The target was a DUF3006 domain-containing protein from Halobacteria.

Target sequence: MSDGTYTATVDRIEEGIAVCLLESEGEVIDERRLDAGELPDDCGEGTVLEIELRNDEVVALTPDRGESERRRERAQSRFDRLSRRPDEER

Starting binder sequence: MSEYLEEILEEKGMSLEEIFKLMKEKGLAEHLTYEELKKFFDEEAEEYKKNKQDPQLREFVRIFIENVKNQ

Predicted starting complex, target first:
Amino acid sequence: MSDGTYTATVDRIEEGIAVCLLESEGEVIDERRLDAGELPDDCGEGTVLEIELRNDEVVALTPDRGESERRRERAQSRFDRLSRRPDEER
Amino acid sequence: MSEYLEEILEEKGMSLEEIFKLMKEKGLAEHLTYEELKKFFDEEAEEYKKNKQDPQLREFVRIFIENVKNQ
Repeated sequence: MSDGTYTATVDRIEEGIAVCLLESEGEVIDERRLDAGELPDDCGEGTVLEIELRNDEVVALTPDRGESERRRERAQSRFDRLSRRPDEER
Repeated sequence: MSEYLEEILEEKGMSLEEIFKLMKEKGLAEHLTYEELKKFFDEEAEEYKKNKQDPQLREFVRIFIENVKNQ
């Protein structure tokens, strides 16, 4: 991969390994496996990171908490509307 | 149903029928049919289909199942 900063999503965490999918223009272009302990605070599955690569190595991780929250809120909102209990939100 | 959605559900060990059954047990589907649930997931999978491995679909499914189990 070229040096630079990439948007990535933590796709899953299995056995202490975070599988991050690097995105470009809405497409997954690569995959990186990281020690889950290297993730920024509160960056679990489904969260969005900016990953800096240098010489094909991850050298920095910066959370995109706004995009992470936006994606999570969309999913939660869709669930809430589909499964809404009568009068629960009143 | 898209192939990726099927892979995610298999990975989670739950079919849509099992998800629907659990929703009804938890009182979350009083006004929802199975066909409506299936259509809902099919539509969501189409929205994310651009990448075939779209992490947003996986996160959506994960959150959905968590909500059903934790309600």

All structures and binding outcomes described here were predicted by computation, and none was measured in an experiment.

## Variant 1: N67->F

Binder N67, in helix 4, hydrogen-bonded to target Q76 and packed against F79. Replacing it with phenylalanine left the ranking essentially unchanged, and the starting design remained the parent. The ring contacted target R72, A75, Q76 and F79, but the hydrogen bond was gone, as was a salt bridge between binder R58 and target D11. Broader packing may have just offset the polar losses.

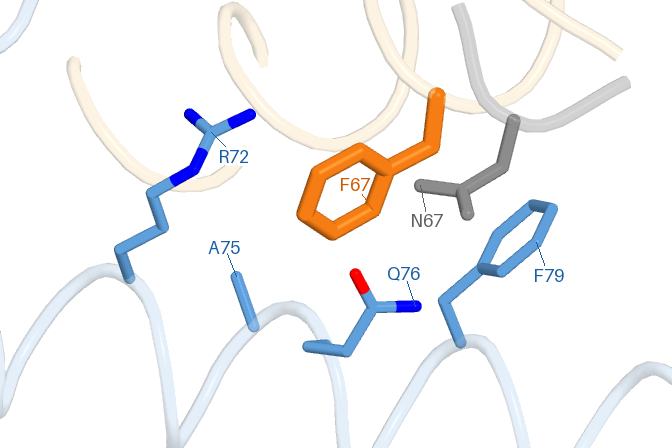
Binder N67->F with target R72, A75, Q76 and F79; close-ups show the old side chain in gray, the new one in orange and target residues in blue. In every panel, a dashed line is a polar contact in that particular model; the text counts only contacts that most of the models share.

## Variant 2: R62->Y

Binder R62, also in helix 4, lay against target E45 and hydrogen-bonded to its backbone, while sitting near the like charge of target R72. With tyrosine here, the modelled interaction got weaker, and the substitution was dropped. Y62 found no lasting partner on the target. The long, flexible arginine probably gained more by reaching the E45 loop than it lost through repulsion.

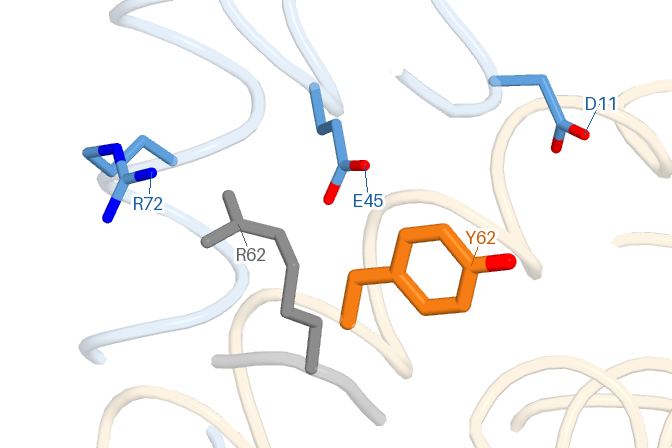
Binder R62->Y with target D11, E45 and R72.

## Variant 3: I63->F

Binder I63 rested on R72 and A75 of the target's helix. The phenylalanine variant ranked level with the parent and was not kept. F63 retained A75 and exchanged R72 for Q76, while binder E59 picked up target T9. The larger side chain seemed to shift the packing along the helix without improving it.

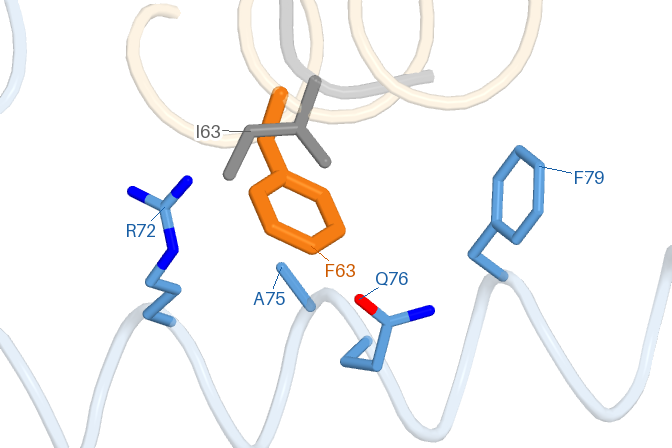
Binder I63->F with target R72, A75, Q76 and F79.

## Variant 4: Q71->R

Q71, the binder's last residue, had no consistent contact with the target. Arginine in its place made no appreciable difference in silico, so the parent stood. R71 did pack against target F79 and form a salt bridge with D80. An ion pair at a mobile, exposed chain end may contribute little, because water competes for both charges.

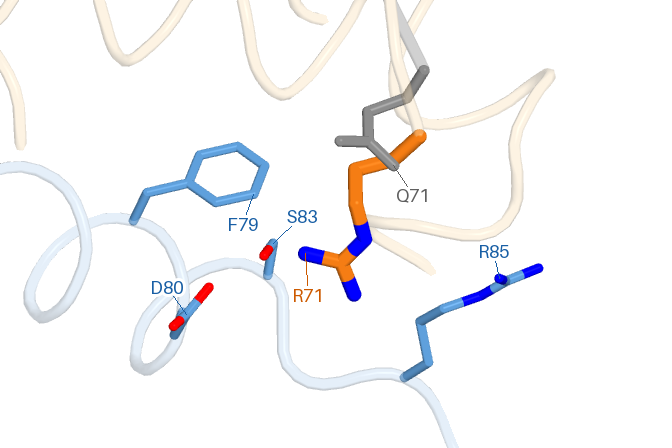
Binder Q71->R with target F79, D80, S83 and R85.

## Variant 5: L28->S

Binder L28, in a loop, only grazed target F79 and S83. The change to serine was computed to be neutral and was not carried forward. S28 kept a faint contact with S83, and binder Q71 came to rest on F79. The leucine was presumably too peripheral in this parent for its nonpolar bulk to matter.

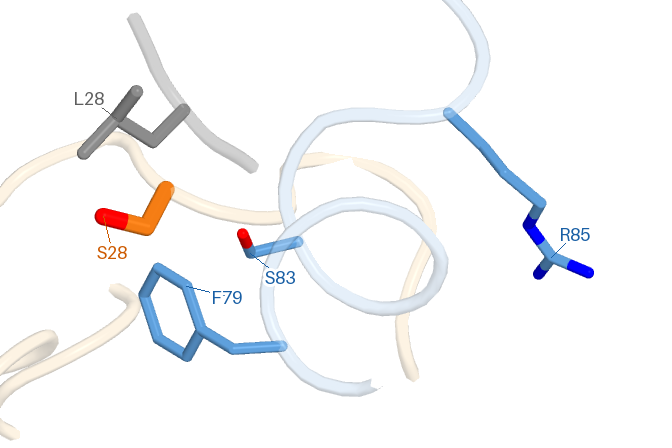
Binder L28->S with target F79, S83 and R85.

## Variant 6: I63->V

Binder I63, which packed against target R72 and A75, was shortened to valine. This variant ranked better and became the parent. V63 contacted only A75, while binder E59 gained packing against target R71. A smaller side chain may have let helix 4 settle more comfortably against the target's helix. Since phenylalanine had been tolerated, however, simple crowding was an incomplete explanation.

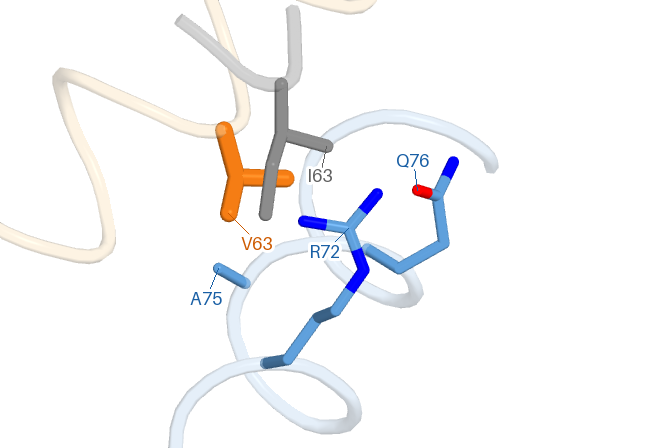
Binder I63->V with target R72, A75 and Q76.

## Variant 7: K12->R

In the new parent, K12 of binder helix 1 formed a salt bridge with D11 on a target strand. Substituting arginine was computed to be favorable, and the change was retained alongside V63. Binder R12 made the same salt bridge, so the contacts alone did not account for the gain. Its guanidinium group, which can hold a carboxylate through paired hydrogen bonds, may have offered better geometry.

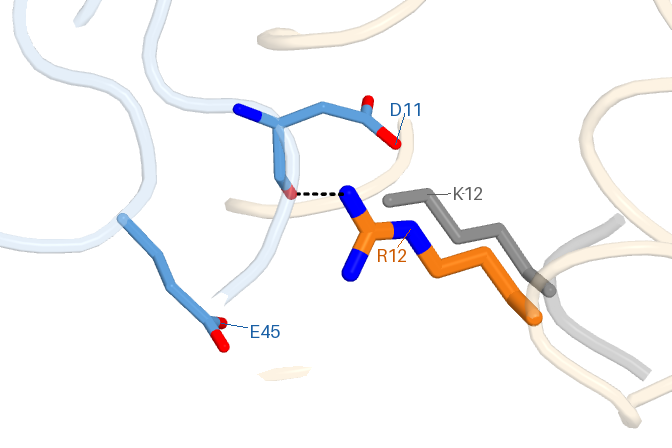
Binder K12->R with target D11 and E45.

## Variant 8: H31->Y/L37->V/P55->W/N67->F

Binder H31, in a loop, and L37, in helix 3, only brushed target R84 and L82, respectively. In helix 4, P55 lay against target E23, G26 and E27, and N67 engaged Q76 and F79. With all four replaced, the design ranked far worse and was discarded. No reliable binding arrangement emerged, leaving no new contacts to interpret. N67->F had been neutral in the starting design, and exchanging a compact proline for tryptophan was a plausible source of disruption, but no single substitution could be blamed.

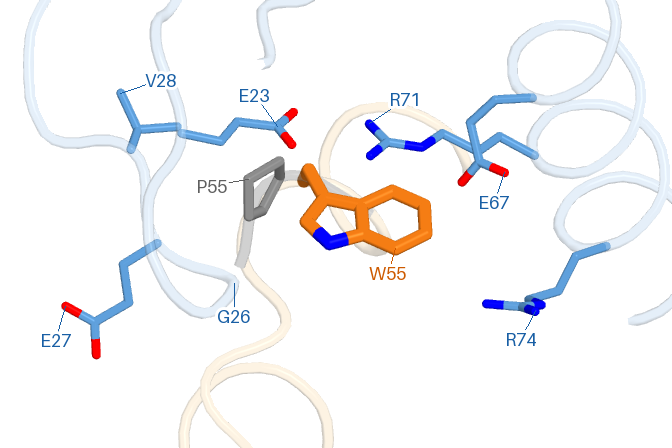
Binder P55->W, one of this variant's substitutions, with target E23, G26, E27, V28, E67, R71 and R74.

## Variant 9: Q56->E

Binder Q56, early in helix 4, packed against target R71. Glutamate has nearly the same shape but adds a negative charge. It underperformed by a wide margin in silico and was rejected. E56 kept the R71 contact and formed salt bridges with target R70 and R74, but it also lay close to target E67. Binder E44 and Y48 lost their polar bonds to R74, and binder F40 lost its packing on R78. The new charge may have been repelled by E67 while drawing R74 away from helix 3, at a cost the new ion pairs did not repay.

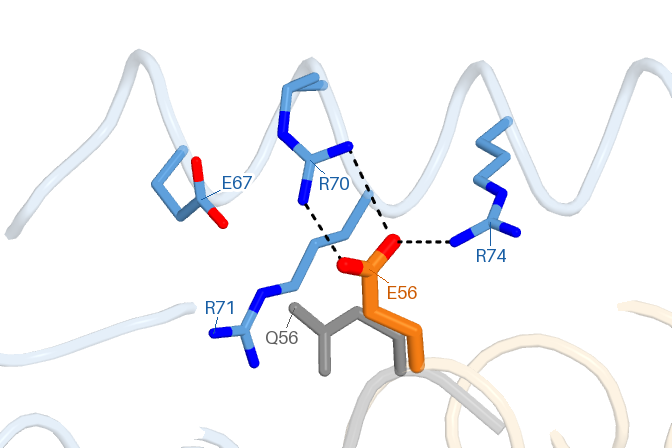
Binder Q56->E with target E67, R70, R71 and R74.

## Variant 10: F64->N

Binder F64, in helix 4, covered the hydrophobic target residues F79 and L82. Asparagine at this position weakened the modelled interaction, and the parent was kept. N64 still touched F79 but no longer reached L82, which binder M23 and L37 contacted instead. A small polar amide was probably a poor replacement for an aromatic ring on this nonpolar patch, even with neighbors filling in.

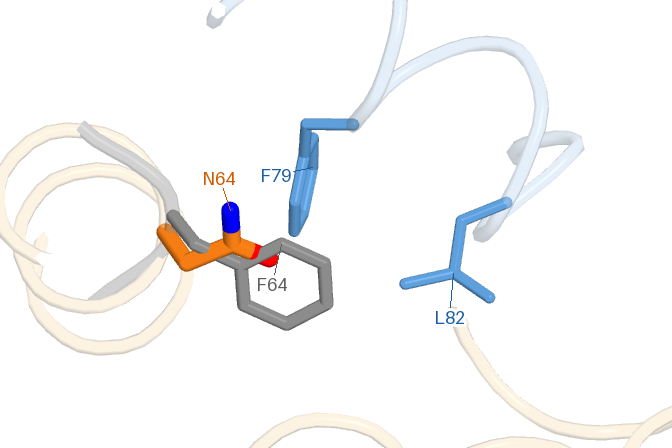
Binder F64->N with target F79 and L82.

## Variant 11: E44->W

Binder E44, in helix 3, formed salt bridges with target R74 and R78 and also packed against R78. The tryptophan variant ranked about the same as the parent and was set aside. W44 lay on target R78 and L82. Binder E47 took over the salt bridge to R78 and binder R12 gained one with target E45, while binder Y48 lost R74 and F40 lost R78. The charge at position 44 thus appeared dispensable, perhaps because other contacts compensated.

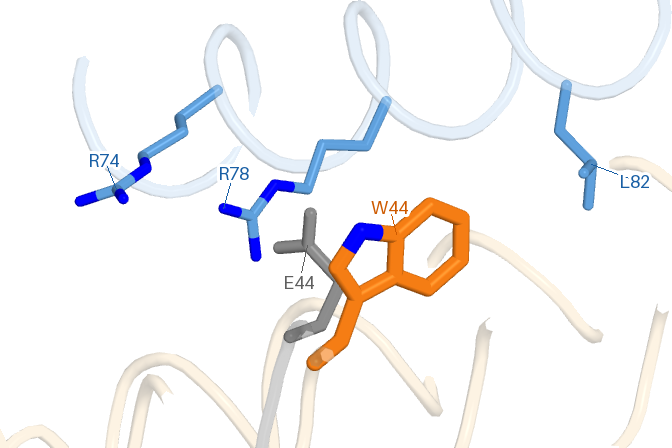
Binder E44->W with target R74, R78 and L82.

## Variant 12: H31->Y/F40->I/E44->A/R58->F

In the parent, binder H31 had only marginal contact with target R84, F40 packed against R78 and L82, and E44 paired with R74 and R78. Binder R58 formed a salt bridge with target D11 and touched L21. The combined variant outperformed the parent in silico, and all four substitutions were carried forward.

Y31 hydrogen-bonded to the backbone of target L82 and packed against R85. I40 kept the L82 contact, A44 sat against R78, and F58 lay on L21 and V28 of the target's strands. Binder E11 gained a salt bridge with target R12, and binder E47 one with R78, although binder Y48 lost its hold on R74. Better matching of nonpolar surfaces, with ion pairs supplied from other positions, may have produced the gain, but the individual contributions were not separated.

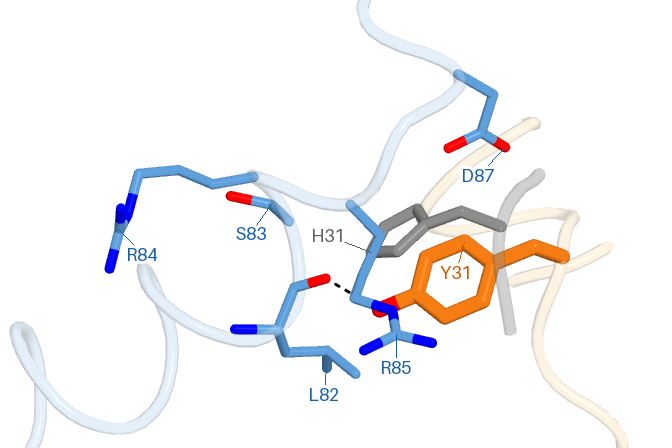
Binder H31->Y, one of this variant's substitutions, with target L82, S83, R84, R85 and D87.

## Variant 13: F64->N

Binder F64, still packed against target F79 and L82, was replaced with asparagine in the updated parent. The result was computed to be strongly unfavorable and was not adopted. This time the binder could not be placed on the target with confidence. Both tests suggested a need for a large hydrophobic side chain here. The penalty may have grown because the smaller residues now at binder positions 40 and 44 left less packing in reserve.

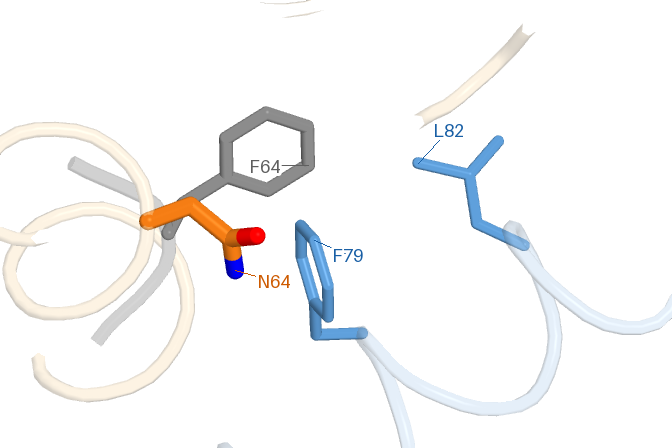
Binder F64->N, with the variant laid onto the parent's pose, beside target F79 and L82.

## Variant 14: A44->Q

Binder A44 packed against target R78. Lengthening it to glutamine gave a far worse ranking, so alanine stayed. The prediction yielded no dependable bound structure, and the cause remained unclear. Size alone was an unlikely reason, as glutamate and tryptophan had performed alike here in an earlier parent. The repacked surroundings may have become less tolerant of a long polar side chain.

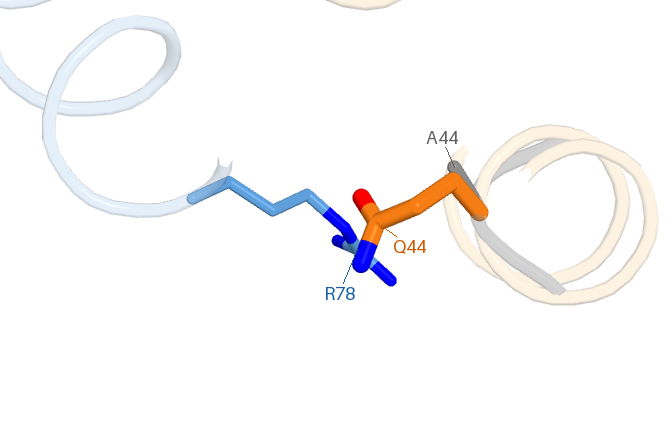
Binder A44->Q, with the variant laid onto the parent's pose, beside target R78.

## Variant 15: L32->Y

Binder L32, in the loop next to Y31, packed against target L82. The tyrosine variant underperformed in silico and was not retained. Y32 kept L82 and also reached target P86, but binder Y31 lost its hydrogen bond to the L82 backbone. Binder Y48 and Q56 also lost their packing on target R78 and R74, respectively. The bulkier ring may have displaced the loop and loosened the fit along the target's helix.

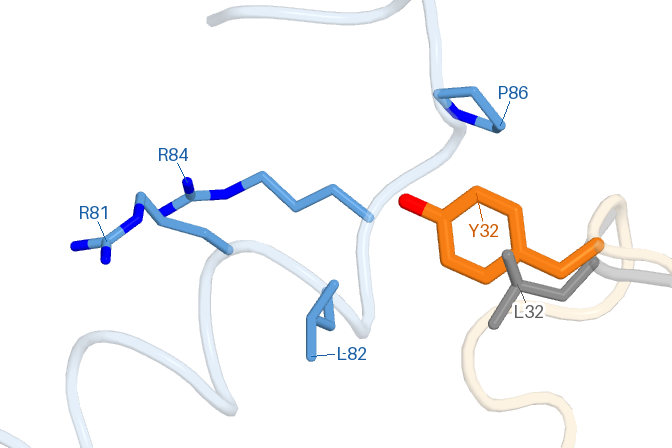
Binder L32->Y with target R81, L82, R84 and P86.

## Variant 16: Y31->H/Q53->S/P55->L/E59->Q

Binder Y31 engaged the backbone of target L82 and packed against R85, while Q53 just skimmed G26. Binder P55 rested on target E23 and G26, and E59 packed against R71 and R72, forming a salt bridge with the latter. Changing all four made the modelled interaction much weaker, and the parent was retained.

H31 kept the hydrogen bond but lost R85, and S53 remained marginal. L55 packed against target L21, E23 and V28, whereas Q59 made only glancing contacts and no salt bridge. Binder K52 gained an ion pair with target E27, but D54 lost its backbone hydrogen bond to G26, and Q56 lost its hold on R71. Removing the rigid proline and the charge at position 59 may have unseated the start of helix 4, although neither change was tested alone.

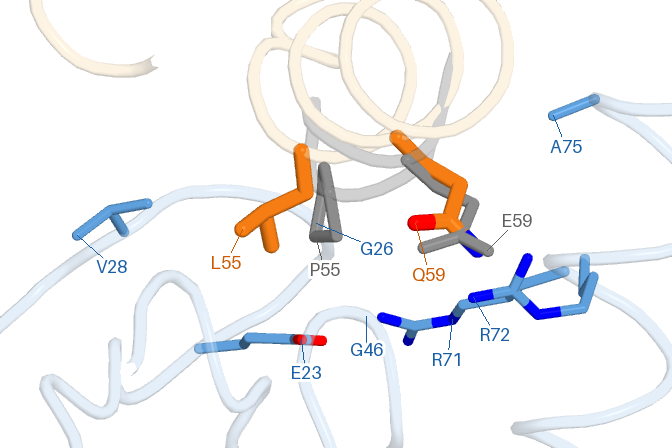
Binder P55->L/E59->Q, two of this variant's substitutions, with target E23, G26, V28, G46, R71, R72 and A75.

## Final design and target preferences

The best design was variant 12, carrying K12->R/H31->Y/F40->I/E44->A/R58->F/I63->V relative to the start. It ranked far better than the starting design, and its interface was predicted with confidence.

Final binder sequence: MSEYLEEILEERGMSLEEIFKLMKEKGLAEYLTYEELKKIFDEAAEEYKKNKQDPQLFEFVRVFIENVKNQ

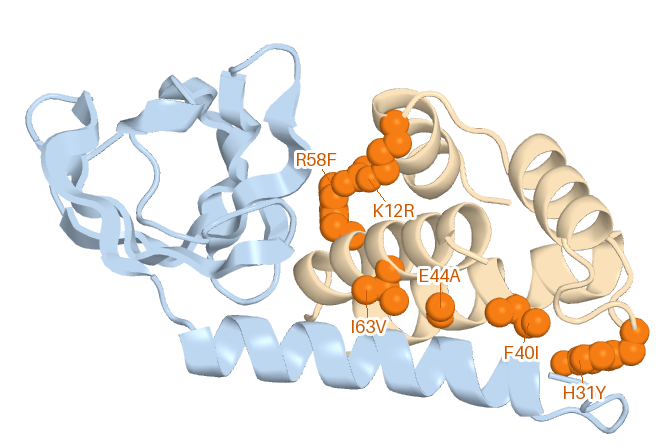
The final complex, with the target in pale blue, the binder in pale orange and side chains that differ from the start as orange spheres.

The predictions favored a hydrophobic center over target F79 and L82, with phenylalanine at binder position 64, supported by L32 and I40. They preferred valine at 63, facing target A75, and arginine at 12 and 62, both paired with target D11 in the final model. Along the target's arginine-rich helix, neutral binder Q56 hydrogen-bonded to R71 and R74, while acidic E47 paired with R78, and E59 and E66 with R72. Binder Y31, I40, A44 and F58, the last covering target L21 and V28, were favored as a set.

The predictions argued against asparagine at binder position 64, glutamate at 56, tyrosine at 32 or 62, and glutamine at 44 in the final background. Both variants that replaced P55 also ranked far worse, though each carried other substitutions. Extra contacts at 67 or 71 brought no computed gain. Overall, the models favored preserving the hydrophobic center and the polar bonds around it over adding bulk or new salt bridges.